User: The target is CutA, a divalent-cation tolerance protein from a Euryarchaeota archaeon: MDMRLVLVTHPSKEHAERITRGVIDAKLAACVLVTDVKSFYNWEGTLNEDDEVVTILKTSTDKVKMLKNIFETNHD

The starting antibody Fv is: VH: QVQLVQSGAEVKKPGASVKVSCKASGYDFTAYIIHWVRQAPGQRLEWMGDILAWSTRTGYNQKFKGRVTITRDTSASTAYMELSSLRSEDTAVYYCARQNLLAPYSWGQGTLVTVSS VL: DIVMTQSPLSLPVTPGEPASISCRSRQSLGKSKRHVMLAWYLQKPGQSPQLLIYKVYNRASGVPDRFSGSGSGTDFTLKISRVEAEDVGVYYCFQMNHSPFTFGGGTKLEIK

Backbone model:
Amino acid sequence: MDMRLVLVTHPSKEHAERITRGVIDAKLAACVLVTDVKSFYNWEGTLNEDDEVVTILKTSTDKVKMLKNIFETNHD
Amino acid sequence: QVQLVQSGAEVKKPGASVKVSCKASGYDFTAYIIHWVRQAPGQRLEWMGDILAWSTRTGYNQKFKGRVTITRDTSASTAYMELSSLRSEDTAVYYCARQNLLAPYSWGQGTLVTVSS
Amino acid sequence: DIVMTQSPLSLPVTPGEPASISCRSRQSLGKSKRHVMLAWYLQKPGQSPQLLIYKVYNRASGVPDRFSGSGSGTDFTLKISRVEAEDVGVYYCFQMNHSPFTFGGGTKLEIK
């Protein structure tokens, strides 16, 4: 069985939890972990440190395409 | 291409309910969030709620205090918004919109709902 | 609810001149610059809204490059470098960081 982890960042815990419940309802992931993280990235030449929420979706290879479609169509 | 076609205008009395349909075509209906937004005459746009079309999960603006119900029928590629206990201030054009680019992007033509005694 | 306040309410502009529309949120929309979900819409007379700008800075497909967005925290701006007759209508800012999602009050752009 081919397992995949999908990591997605979210603008808020509310958003992350809502998407997570929808993903579980549709059986698109076996498990979703929701965690707070600190992100580090350059933006316009300056190092930024932000608080973000990440979901880690434990899913199977056959469901990754649908998950990617959901997240890509809601972020372009 | 992408089209959202809404049901026709309605006239209702106070206390009644209205159910507006939004039929989608030209894309995979189940991969997108559908929003409902209304606009009273001369007023700003007002977000009412949305639905994750791949599930049945909804989010609502609490202003409507449970009067709004958003549903969808995947076999018909159609979203619905039902507003109950109508008041005269519910007179508005009601829009559905498909999310893309992290925002409501493709919009239906709007449905005028008039509430009058 | 996050109140979005736009100014000015009405903006008469001579064709070819620049225009600037302000949108202020009562509280910061996001702590991460990658996740500020602030959009701008144009609603032309008798039409559905059309998306101009998403995530503060990004033009939607087909939107002319004379439109640009900027801002952070609580202050956001839409600029039109050279106004054309087709730009008339009501402009709305919109936030999707915190439910309920809210629009600004609108700015009516007119040709004088």
């Amino acid at each position: 069985m081919d397992m995949r982890l999908v990591l997605v960042t979210h603008p808020s815990k509310e958003h992350a939890e809502r998407i997570t419940r929808g993903v579980i309802d549709a059986k698109l992931a076996a498990c979703v972990l929701v965690t707070d993280v600190k992100s580090f990235y350059n933006w316009e030449g300056t190092l930024n440190e932000d608080d973000e929420v990440v979901t880690i979706l434990k899913t199977s290879t056959d469901k990754v395409k649908m998950l990617k479609n959901i997240f890509e169509t809601n972020h372009d | 291409q992408v089209q959202l076609v809404q049901s026709g205008a309605e006239v209702k009395k106070p206390g009644a309910s209205v159910k507006v349909s939004c039929k989608a075509s030209g894309y995979d209906f189940t991969a997108y969030i559908i929003h409902w937004v209304r606009q009273a005459p001369g007023q700003r746009l007002e977000w009412m709620g949305d639905i994750l079309a791949w599930s049945t999960r909804t989010g609502y603006n609490q202003k409507f205090k449970g009067r709004v119900t958003i549903t969808r029928d995947t076999s018909a590629s159609t979203a619905y918004m039902e507003l109950s206990s109508l008041r005269s201030e519910d007179t508005a054009v009601y829009y559905c919109a498909r999310q893309n680019l992290l925002a409501p992007y493709s919009w239906g033509q709007g449905t005028l709902v008039t509430v009058s005694s | 609810d996050i109140v979005m306040t736009q100014s000015p309410l009405s903006l008469p502009v001579t064709p070819g001149e620049p225009a600037s529309i302000s949108c202020r949120s009562r509280q910061s929309l996001g702590k991460s610059k990658r996740h500020v979900m602030l959009a701008w819409y144009l609603q032309k007379p008798g039409q559905s809204p059309q998306l101009l700008i998403y995530k503060v800075y990004n033009r939607a497909s087909g939107v002319p490059d004379r439109f640009s967005g900027s801002g952070s925290g609580t202050d956001f701006t839409l600029k039109i470098s050279r106004v054309e007759a087709e730009d008339v209508g009501v402009y709305y800012c919109f936030q999707m960081n915190h439910s309920p999602f809210t629009f600004g009050g609108g700015t009516k752009l007119e040709i004088k």

Where do they meet?

Expert: The heavy chain covers the target helices carrying Arg18 and Asn74, while the light chain reaches strand residues including Tyr41, Trp43 and Glu52. Numbering is sequential along each chain. All structures and outcomes here are predictions, with no binding measurements behind them. Each design is compared with the template, the best design so far.

User: True or false: heavy-chain Trp54→Val with Leu101→Tyr strengthens binding.

Expert: False; predicted binding is essentially unchanged. In CDR-H2, Val54 trades tryptophan's contacts with target Ile19 and Ile70 for Ala26 and Met66. In CDR-H3, Tyr101 reaches target His75, possibly compensating. The template stays.

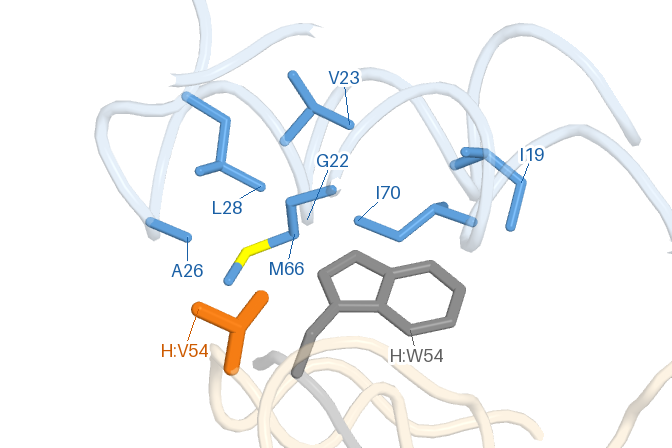
Heavy-chain Trp54→Val near target Ile19, Ala26 and Ile70, with the old side chain gray, the new orange and target residues blue. These views use one predicted model apiece and draw its polar contacts as dashes; the discussion ignores those that don't recur across predictions.

User: Is binding enhanced by heavy-chain Arg57→Gly with Gln99→Tyr?

Expert: No, it is predicted to be essentially unaltered. Gly57 loses a salt bridge to target Asp25 but escapes the like charge of Arg21, and its backbone hydrogen-bonds to Arg18. These effects may cancel. Tyr99 finds no lasting contact.

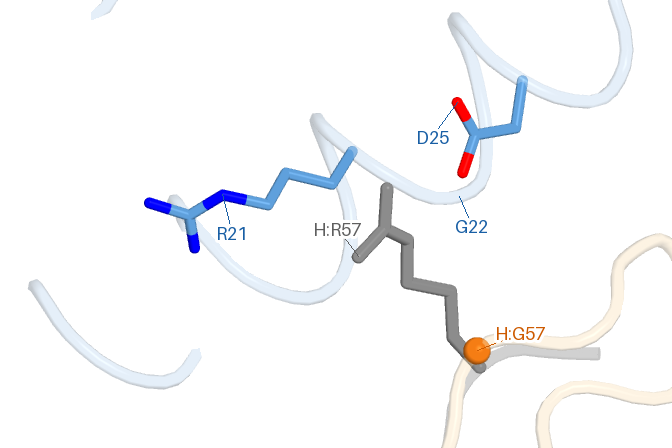
Heavy-chain Arg57→Gly beside target Arg21 and Asp25.

User: Is complex formation favoured or disfavoured by heavy-chain Ala31→Ile with light-chain Asn97→Phe?

Expert: Favoured, in the prediction, and this becomes the template. In CDR-H1, Ile31 adds contact with target Asn69 and Ile70, and its backbone hydrogen bond moves from Thr73 to Asn74. In CDR-L3, Phe97 rests against target Ser12, while its neighbours gain hydrogen bonds to Glu14. Both larger side chains plausibly bury more surface, but their contributions cannot be separated.

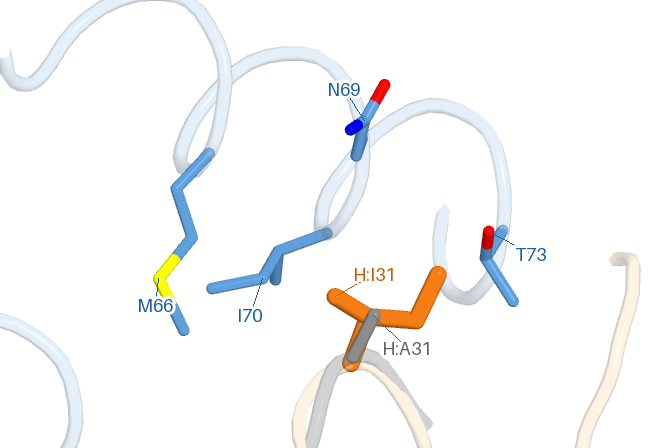
Heavy-chain Ala31→Ile beside target Asn69, Ile70 and Thr73.

User: Does the antibody bind better with heavy-chain Asp50→Tyr and light-chain Arg34→Leu?

Expert: No, it is predicted to bind worse. Tyr50 still touches target Arg18 but cannot form aspartate's salt bridge. Leu34, in CDR-L1, lies against target Tyr41 and Trp43 but loses the salt bridge to Glu52. Lost charge pairing at either position could explain the decline.

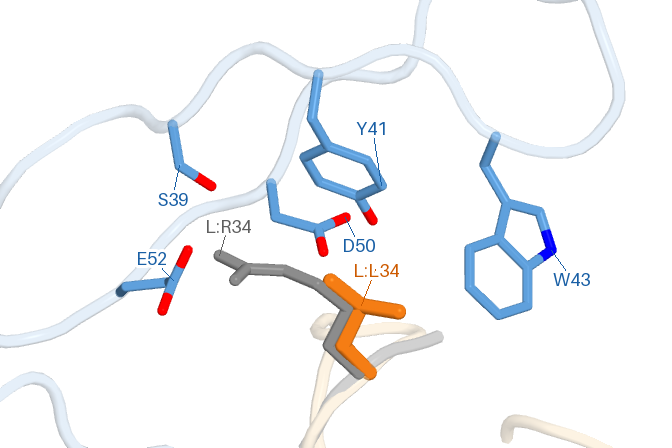
Light-chain Arg34→Leu near target Tyr41, Trp43 and Glu52.

User: Suppose heavy-chain Thr30→Ile and light-chain Ser99→Thr are introduced. What happens?

Expert: Predicted binding stays put. Ile30 makes closer contact with target Met66, and Thr99 adds a side-chain hydrogen bond to Glu14. Losses elsewhere, including light-chain His35's hydrogen bond to target Glu52, may offset this.

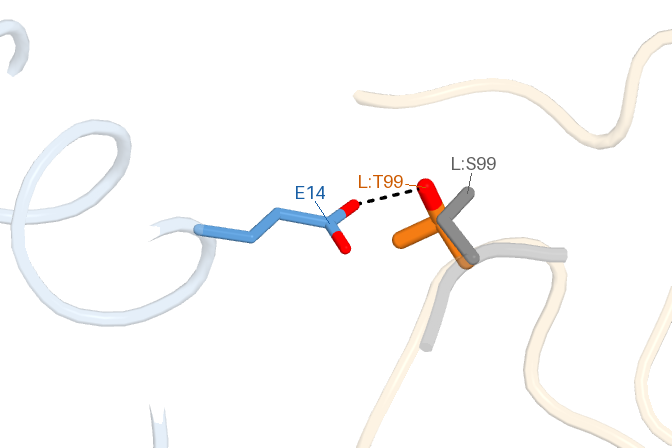
Light-chain Ser99→Thr beside target Glu14.

User: Is binding preserved, improved or reduced following heavy-chain Leu102→Ala with light-chain Arg34→Trp?

Expert: Preserved, as modelled. Ala102 exchanges contact with target His75 for a backbone hydrogen bond to Asn74. Trp34 only grazes target Tyr41 and Glu52, so arginine's salt bridge appears dispensable here.

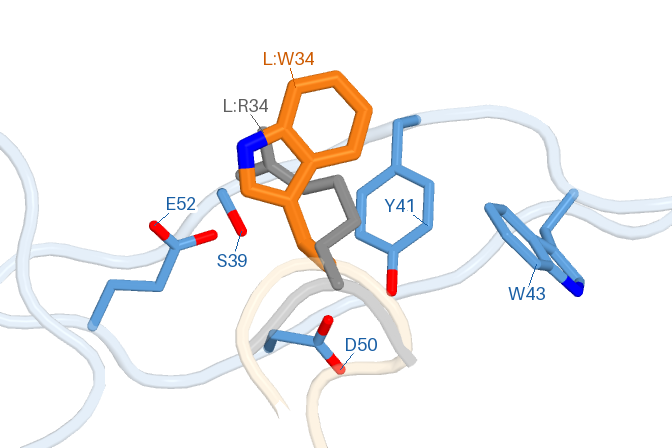
Light-chain Arg34→Trp near target Tyr41 and Glu52.

User: True or false: heavy-chain Ile31→Val with light-chain Met37→Ala strengthens binding.

Expert: False; computed binding hardly moves. Val31, also branched and hydrophobic, keeps isoleucine's contacts and adds target Met66. The shorter Ala37 retains target Pro11 but loses His15.

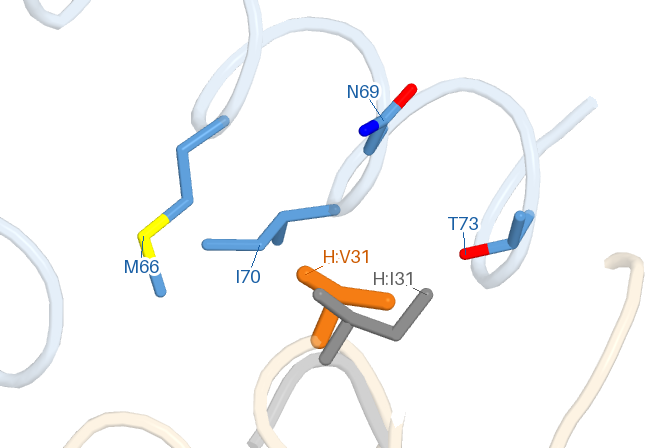
Heavy-chain Ile31→Val near target Met66, Asn69 and Ile70.

User: Is binding enhanced by heavy-chain Gln99→Thr?

Expert: No, the prediction is essentially unaltered. Glutamine only brushes target Thr73 and Asn74, and threonine makes no persistent contact. Heavy-chain Leu101 gains contacts while CDR-H1 loses some, perhaps an even trade.

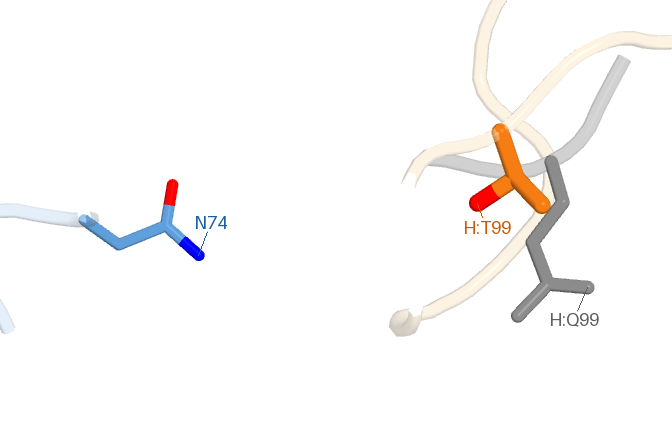
Heavy-chain Gln99→Thr near target Asn74.

User: Is complex formation favoured or disfavoured by heavy-chain Asn100→Arg?

Expert: It is predicted to be favoured, making this the new template. The contacts do not explain why: asparagine skims target Glu72 and Thr73, and arginine merely skims Thr73 and Asn74. An effect on CDR-H3 shape or longer-range electrostatics is conceivable.

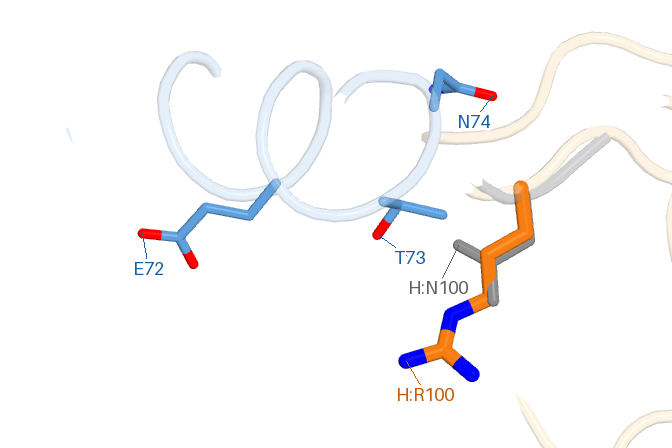
Heavy-chain Asn100→Arg near target Glu72, Thr73 and Asn74.

User: Does the antibody bind better with heavy-chain Leu101→Arg and light-chain Arg34→Lys?

Expert: No, about the same in the model. Arg101 keeps the backbone hydrogen bond to target Thr73, which needs no particular side chain, but loses contact with Asp76. Lys34 gives up target Trp43 and pairs with Glu52, which Arg34 no longer does in this template.

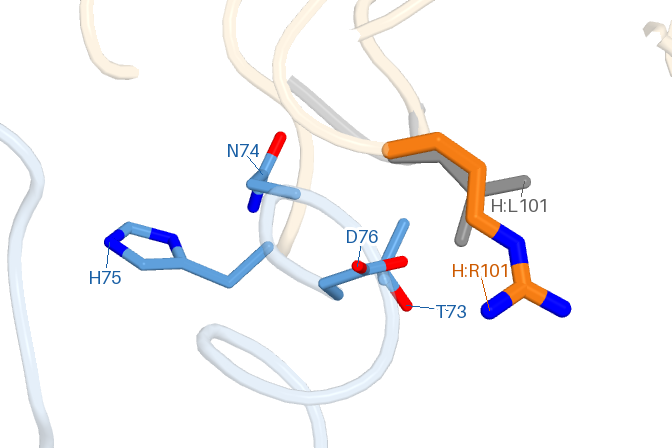
Heavy-chain Leu101→Arg near target Thr73 and Asp76.

User: What happens if heavy-chain Ile31→Leu and Leu52→Glu are introduced?

Expert: Binding is expected to stay level. Leu31 shifts from target Ile70 toward Met66 and keeps its backbone bond to Asn74. Glu52 on the heavy chain, like the leucine it replaces, sits loosely by target Arg18, Ile19 and Gly22, and its charge yields no salt bridge.

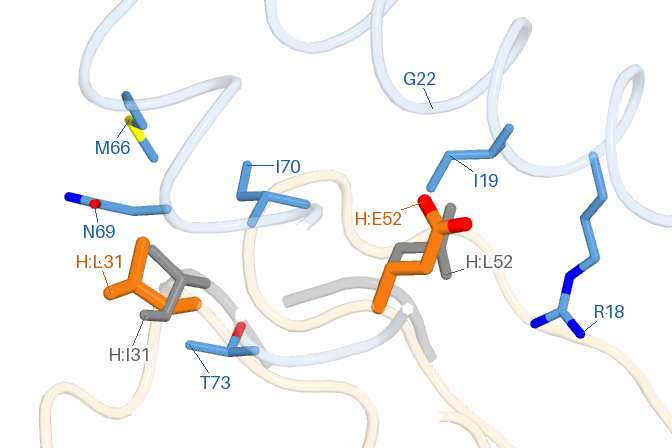
Heavy-chain Ile31→Leu and Leu52→Glu near target Arg18, Ile19, Met66 and Ile70.

User: Is binding preserved, improved or reduced following heavy-chain Trp54→Val alone?

Expert: Reduced, by prediction. Tryptophan spans target Ile19 and Ile70, whereas valine reaches only Ala26, suggesting that this hydrophobic patch suits a large ring. The earlier neutral result involved another template and Leu101→Tyr, either of which could mask the cost.

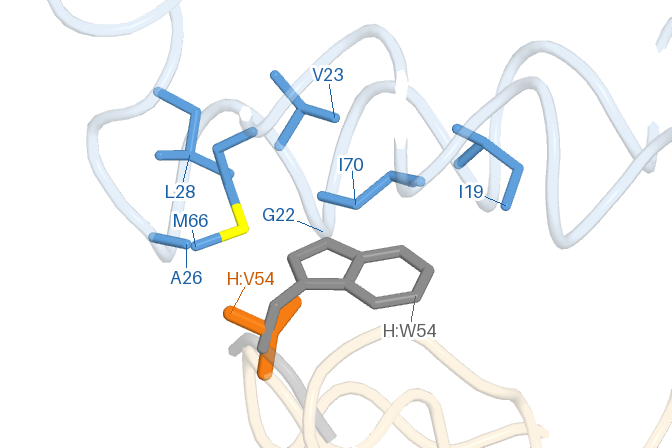
Heavy-chain Trp54→Val near target Ile19, Ala26 and Ile70.

User: True or false: heavy-chain Ile31→Met with light-chain Ser99→Asn strengthens binding.

Expert: False; predicted binding gets weaker. Met31 keeps isoleucine's contacts and adds target Met66, and Asn99 keeps the backbone bond to Glu14, so neither position offers a clear explanation. Losses elsewhere may matter, including heavy-chain Ile33's packing against target Asn74.

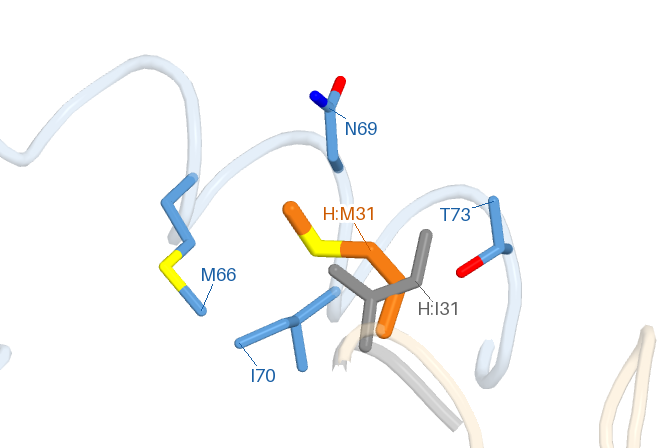
Heavy-chain Ile31→Met near target Met66, Asn69 and Ile70.

User: Is binding enhanced by heavy-chain Tyr32→Ile with Gly59→Ser?

Expert: No, it is computed to be much the same. Ile32 largely loses tyrosine's contact with target Thr73, while Ser59 supplies a hydroxyl that hydrogen-bonds to Arg18. The gain may balance the loss.

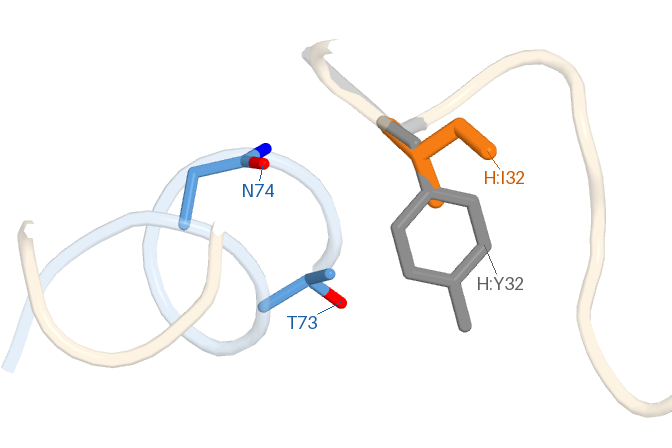
Heavy-chain Tyr32→Ile beside target Thr73 and Asn74.

User: Is complex formation favoured or disfavoured by heavy-chain Ile33→Leu with Ile51→Thr?

Expert: Disfavoured, as modelled. Leu33 keeps both the packing and the backbone bond to target Asn74, and Thr51 only approaches Arg18. Light-chain Arg34 loses target Trp43, but the contacts explain little. Either substitution might disturb the support beneath the loops.

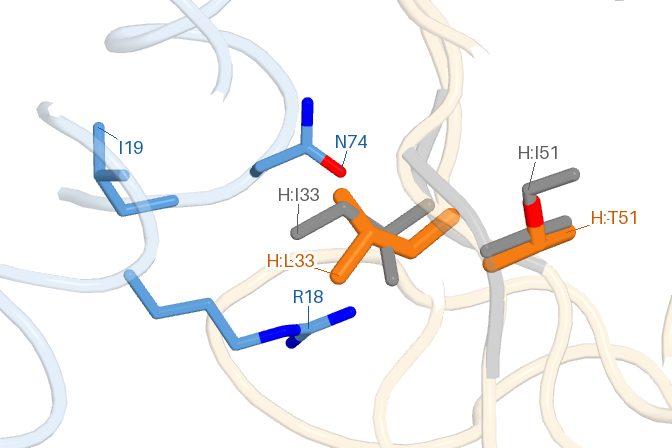
Heavy-chain Ile33→Leu and Ile51→Thr near target Arg18, Ile19 and Asn74.

User: Does the antibody bind better with heavy-chain Asp50→Thr and Leu52→Phe?

Expert: No, predicted binding is worse. Phe52 fits more closely against target Arg18, Ile19 and Gly22, but Thr50 abandons the Arg18 salt bridge. Both designs lacking heavy-chain Asp50 decline, which points to that charge pair, although each carries a second substitution.

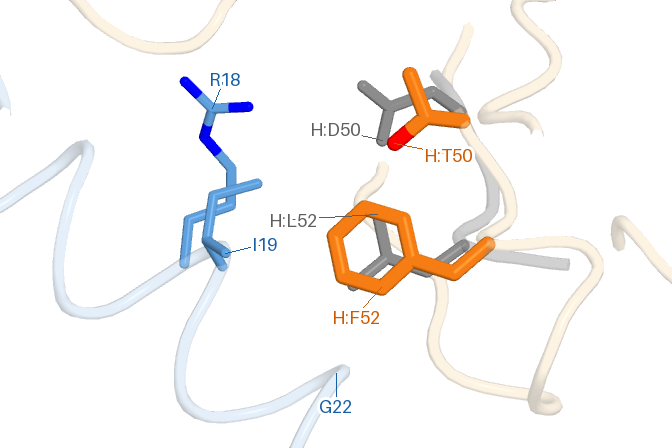
Heavy-chain Leu52→Phe and Asp50→Thr near target Arg18, Ile19 and Gly22.

User: Suppose heavy-chain Arg57→Tyr and light-chain Met96→Ser are introduced. What happens?

Expert: Predicted binding increases, and this becomes the template. Tyr57 gives up the salt bridge to target Asp25 but lays a neutral ring against Arg18 and Arg21. Removing the like charge gave no net gain in the glycine design, so the ring may contribute. However, Ser96 also gains a backbone hydrogen bond to target His15, where methionine had no stable contact, and either substitution could be responsible.

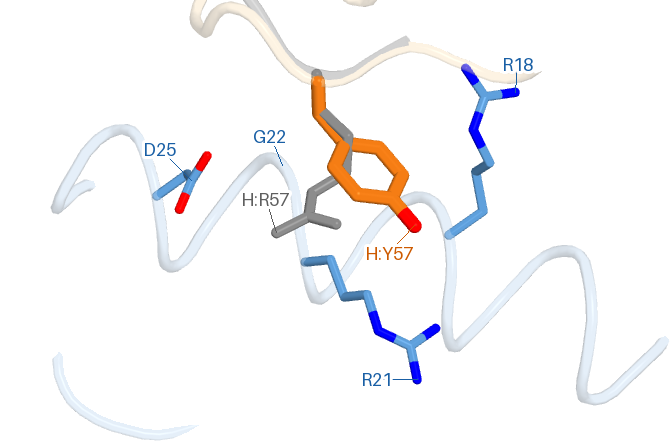
Heavy-chain Arg57→Tyr beside target Arg18, Arg21 and Asp25.

User: Is binding preserved, improved or reduced following light-chain Arg34→Leu with His35→Asn?

Expert: It is predicted to be preserved, and the template stays. Leu34 matches arginine's contacts with target Tyr41 and Trp43. Asn35 loosens the hold on target Pro11 and loses the Glu52 hydrogen bond without evident cost. Leucine's tolerance here further implicates heavy-chain Asp50→Tyr in the earlier decline.

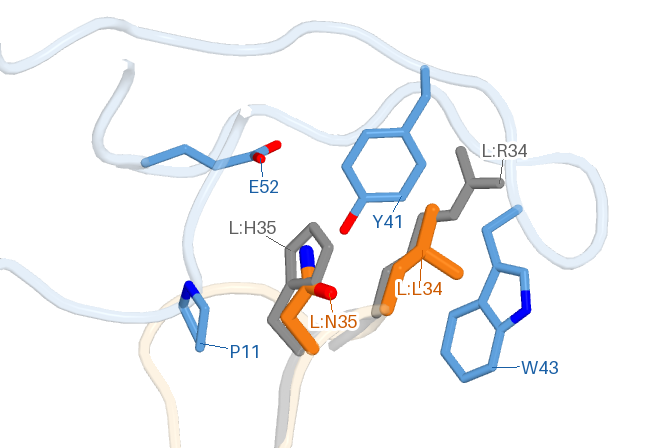
Light-chain Arg34→Leu and His35→Asn near target Pro11, Tyr41, Trp43 and Glu52.

User: Which design is best overall?

Expert: It carries heavy-chain Ala31→Ile, Arg57→Tyr and Asn100→Arg with light-chain Met96→Ser and Asn97→Phe: VH: QVQLVQSGAEVKKPGASVKVSCKASGYDFTIYIIHWVRQAPGQRLEWMGDILAWSTYTGYNQKFKGRVTITRDTSASTAYMELSSLRSEDTAVYYCARQRLLAPYSWGQGTLVTVSS VL: DIVMTQSPLSLPVTPGEPASISCRSRQSLGKSKRHVMLAWYLQKPGQSPQLLIYKVYNRASGVPDRFSGSGSGTDFTLKISRVEAEDVGVYYCFQSFHSPFTFGGGTKLEIK

Its predicted binding is far better than the starting design's, with moderate confidence in the modelled interface.

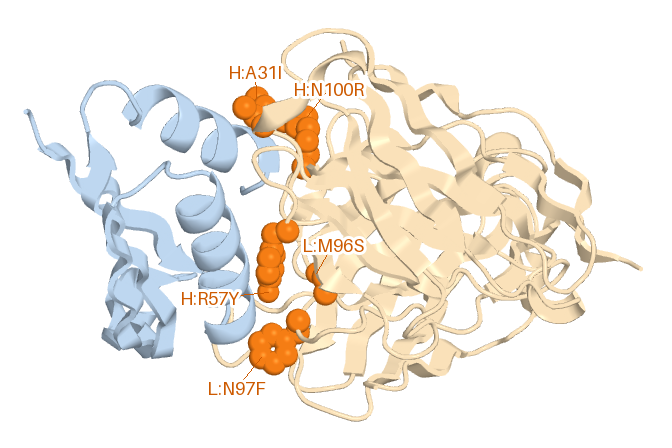
The final complex, with the target pale blue, the binder pale orange and side chains that differ from the start as orange spheres.

User: What does this target want from a binder?

Expert: The predictions favour close coverage of its helices. On the heavy chain, that means a branched hydrophobic residue at 31 near target Ile70, a large aromatic at 54 over Ile19 and Ile70, and aspartate at 50 opposite Arg18. Backbone bonds from heavy-chain 31, 33, 101 and 102 gather around target Asn74. Heavy-chain Arg100 is favoured for unclear reasons.

Heavy-chain Tyr57 beside the target arginines is favoured together with light-chain Ser96 at target His15, and light-chain Phe97 at target Ser12 together with heavy-chain Ile31. Light-chain 34, facing the strands, accepts varied side chains.

The predictions argue against shrinking heavy-chain Trp54 or removing Asp50's charge. They also disfavour heavy-chain Leu33 with Thr51, and heavy-chain Met31 with light-chain Asn99, even though those positions keep their contacts.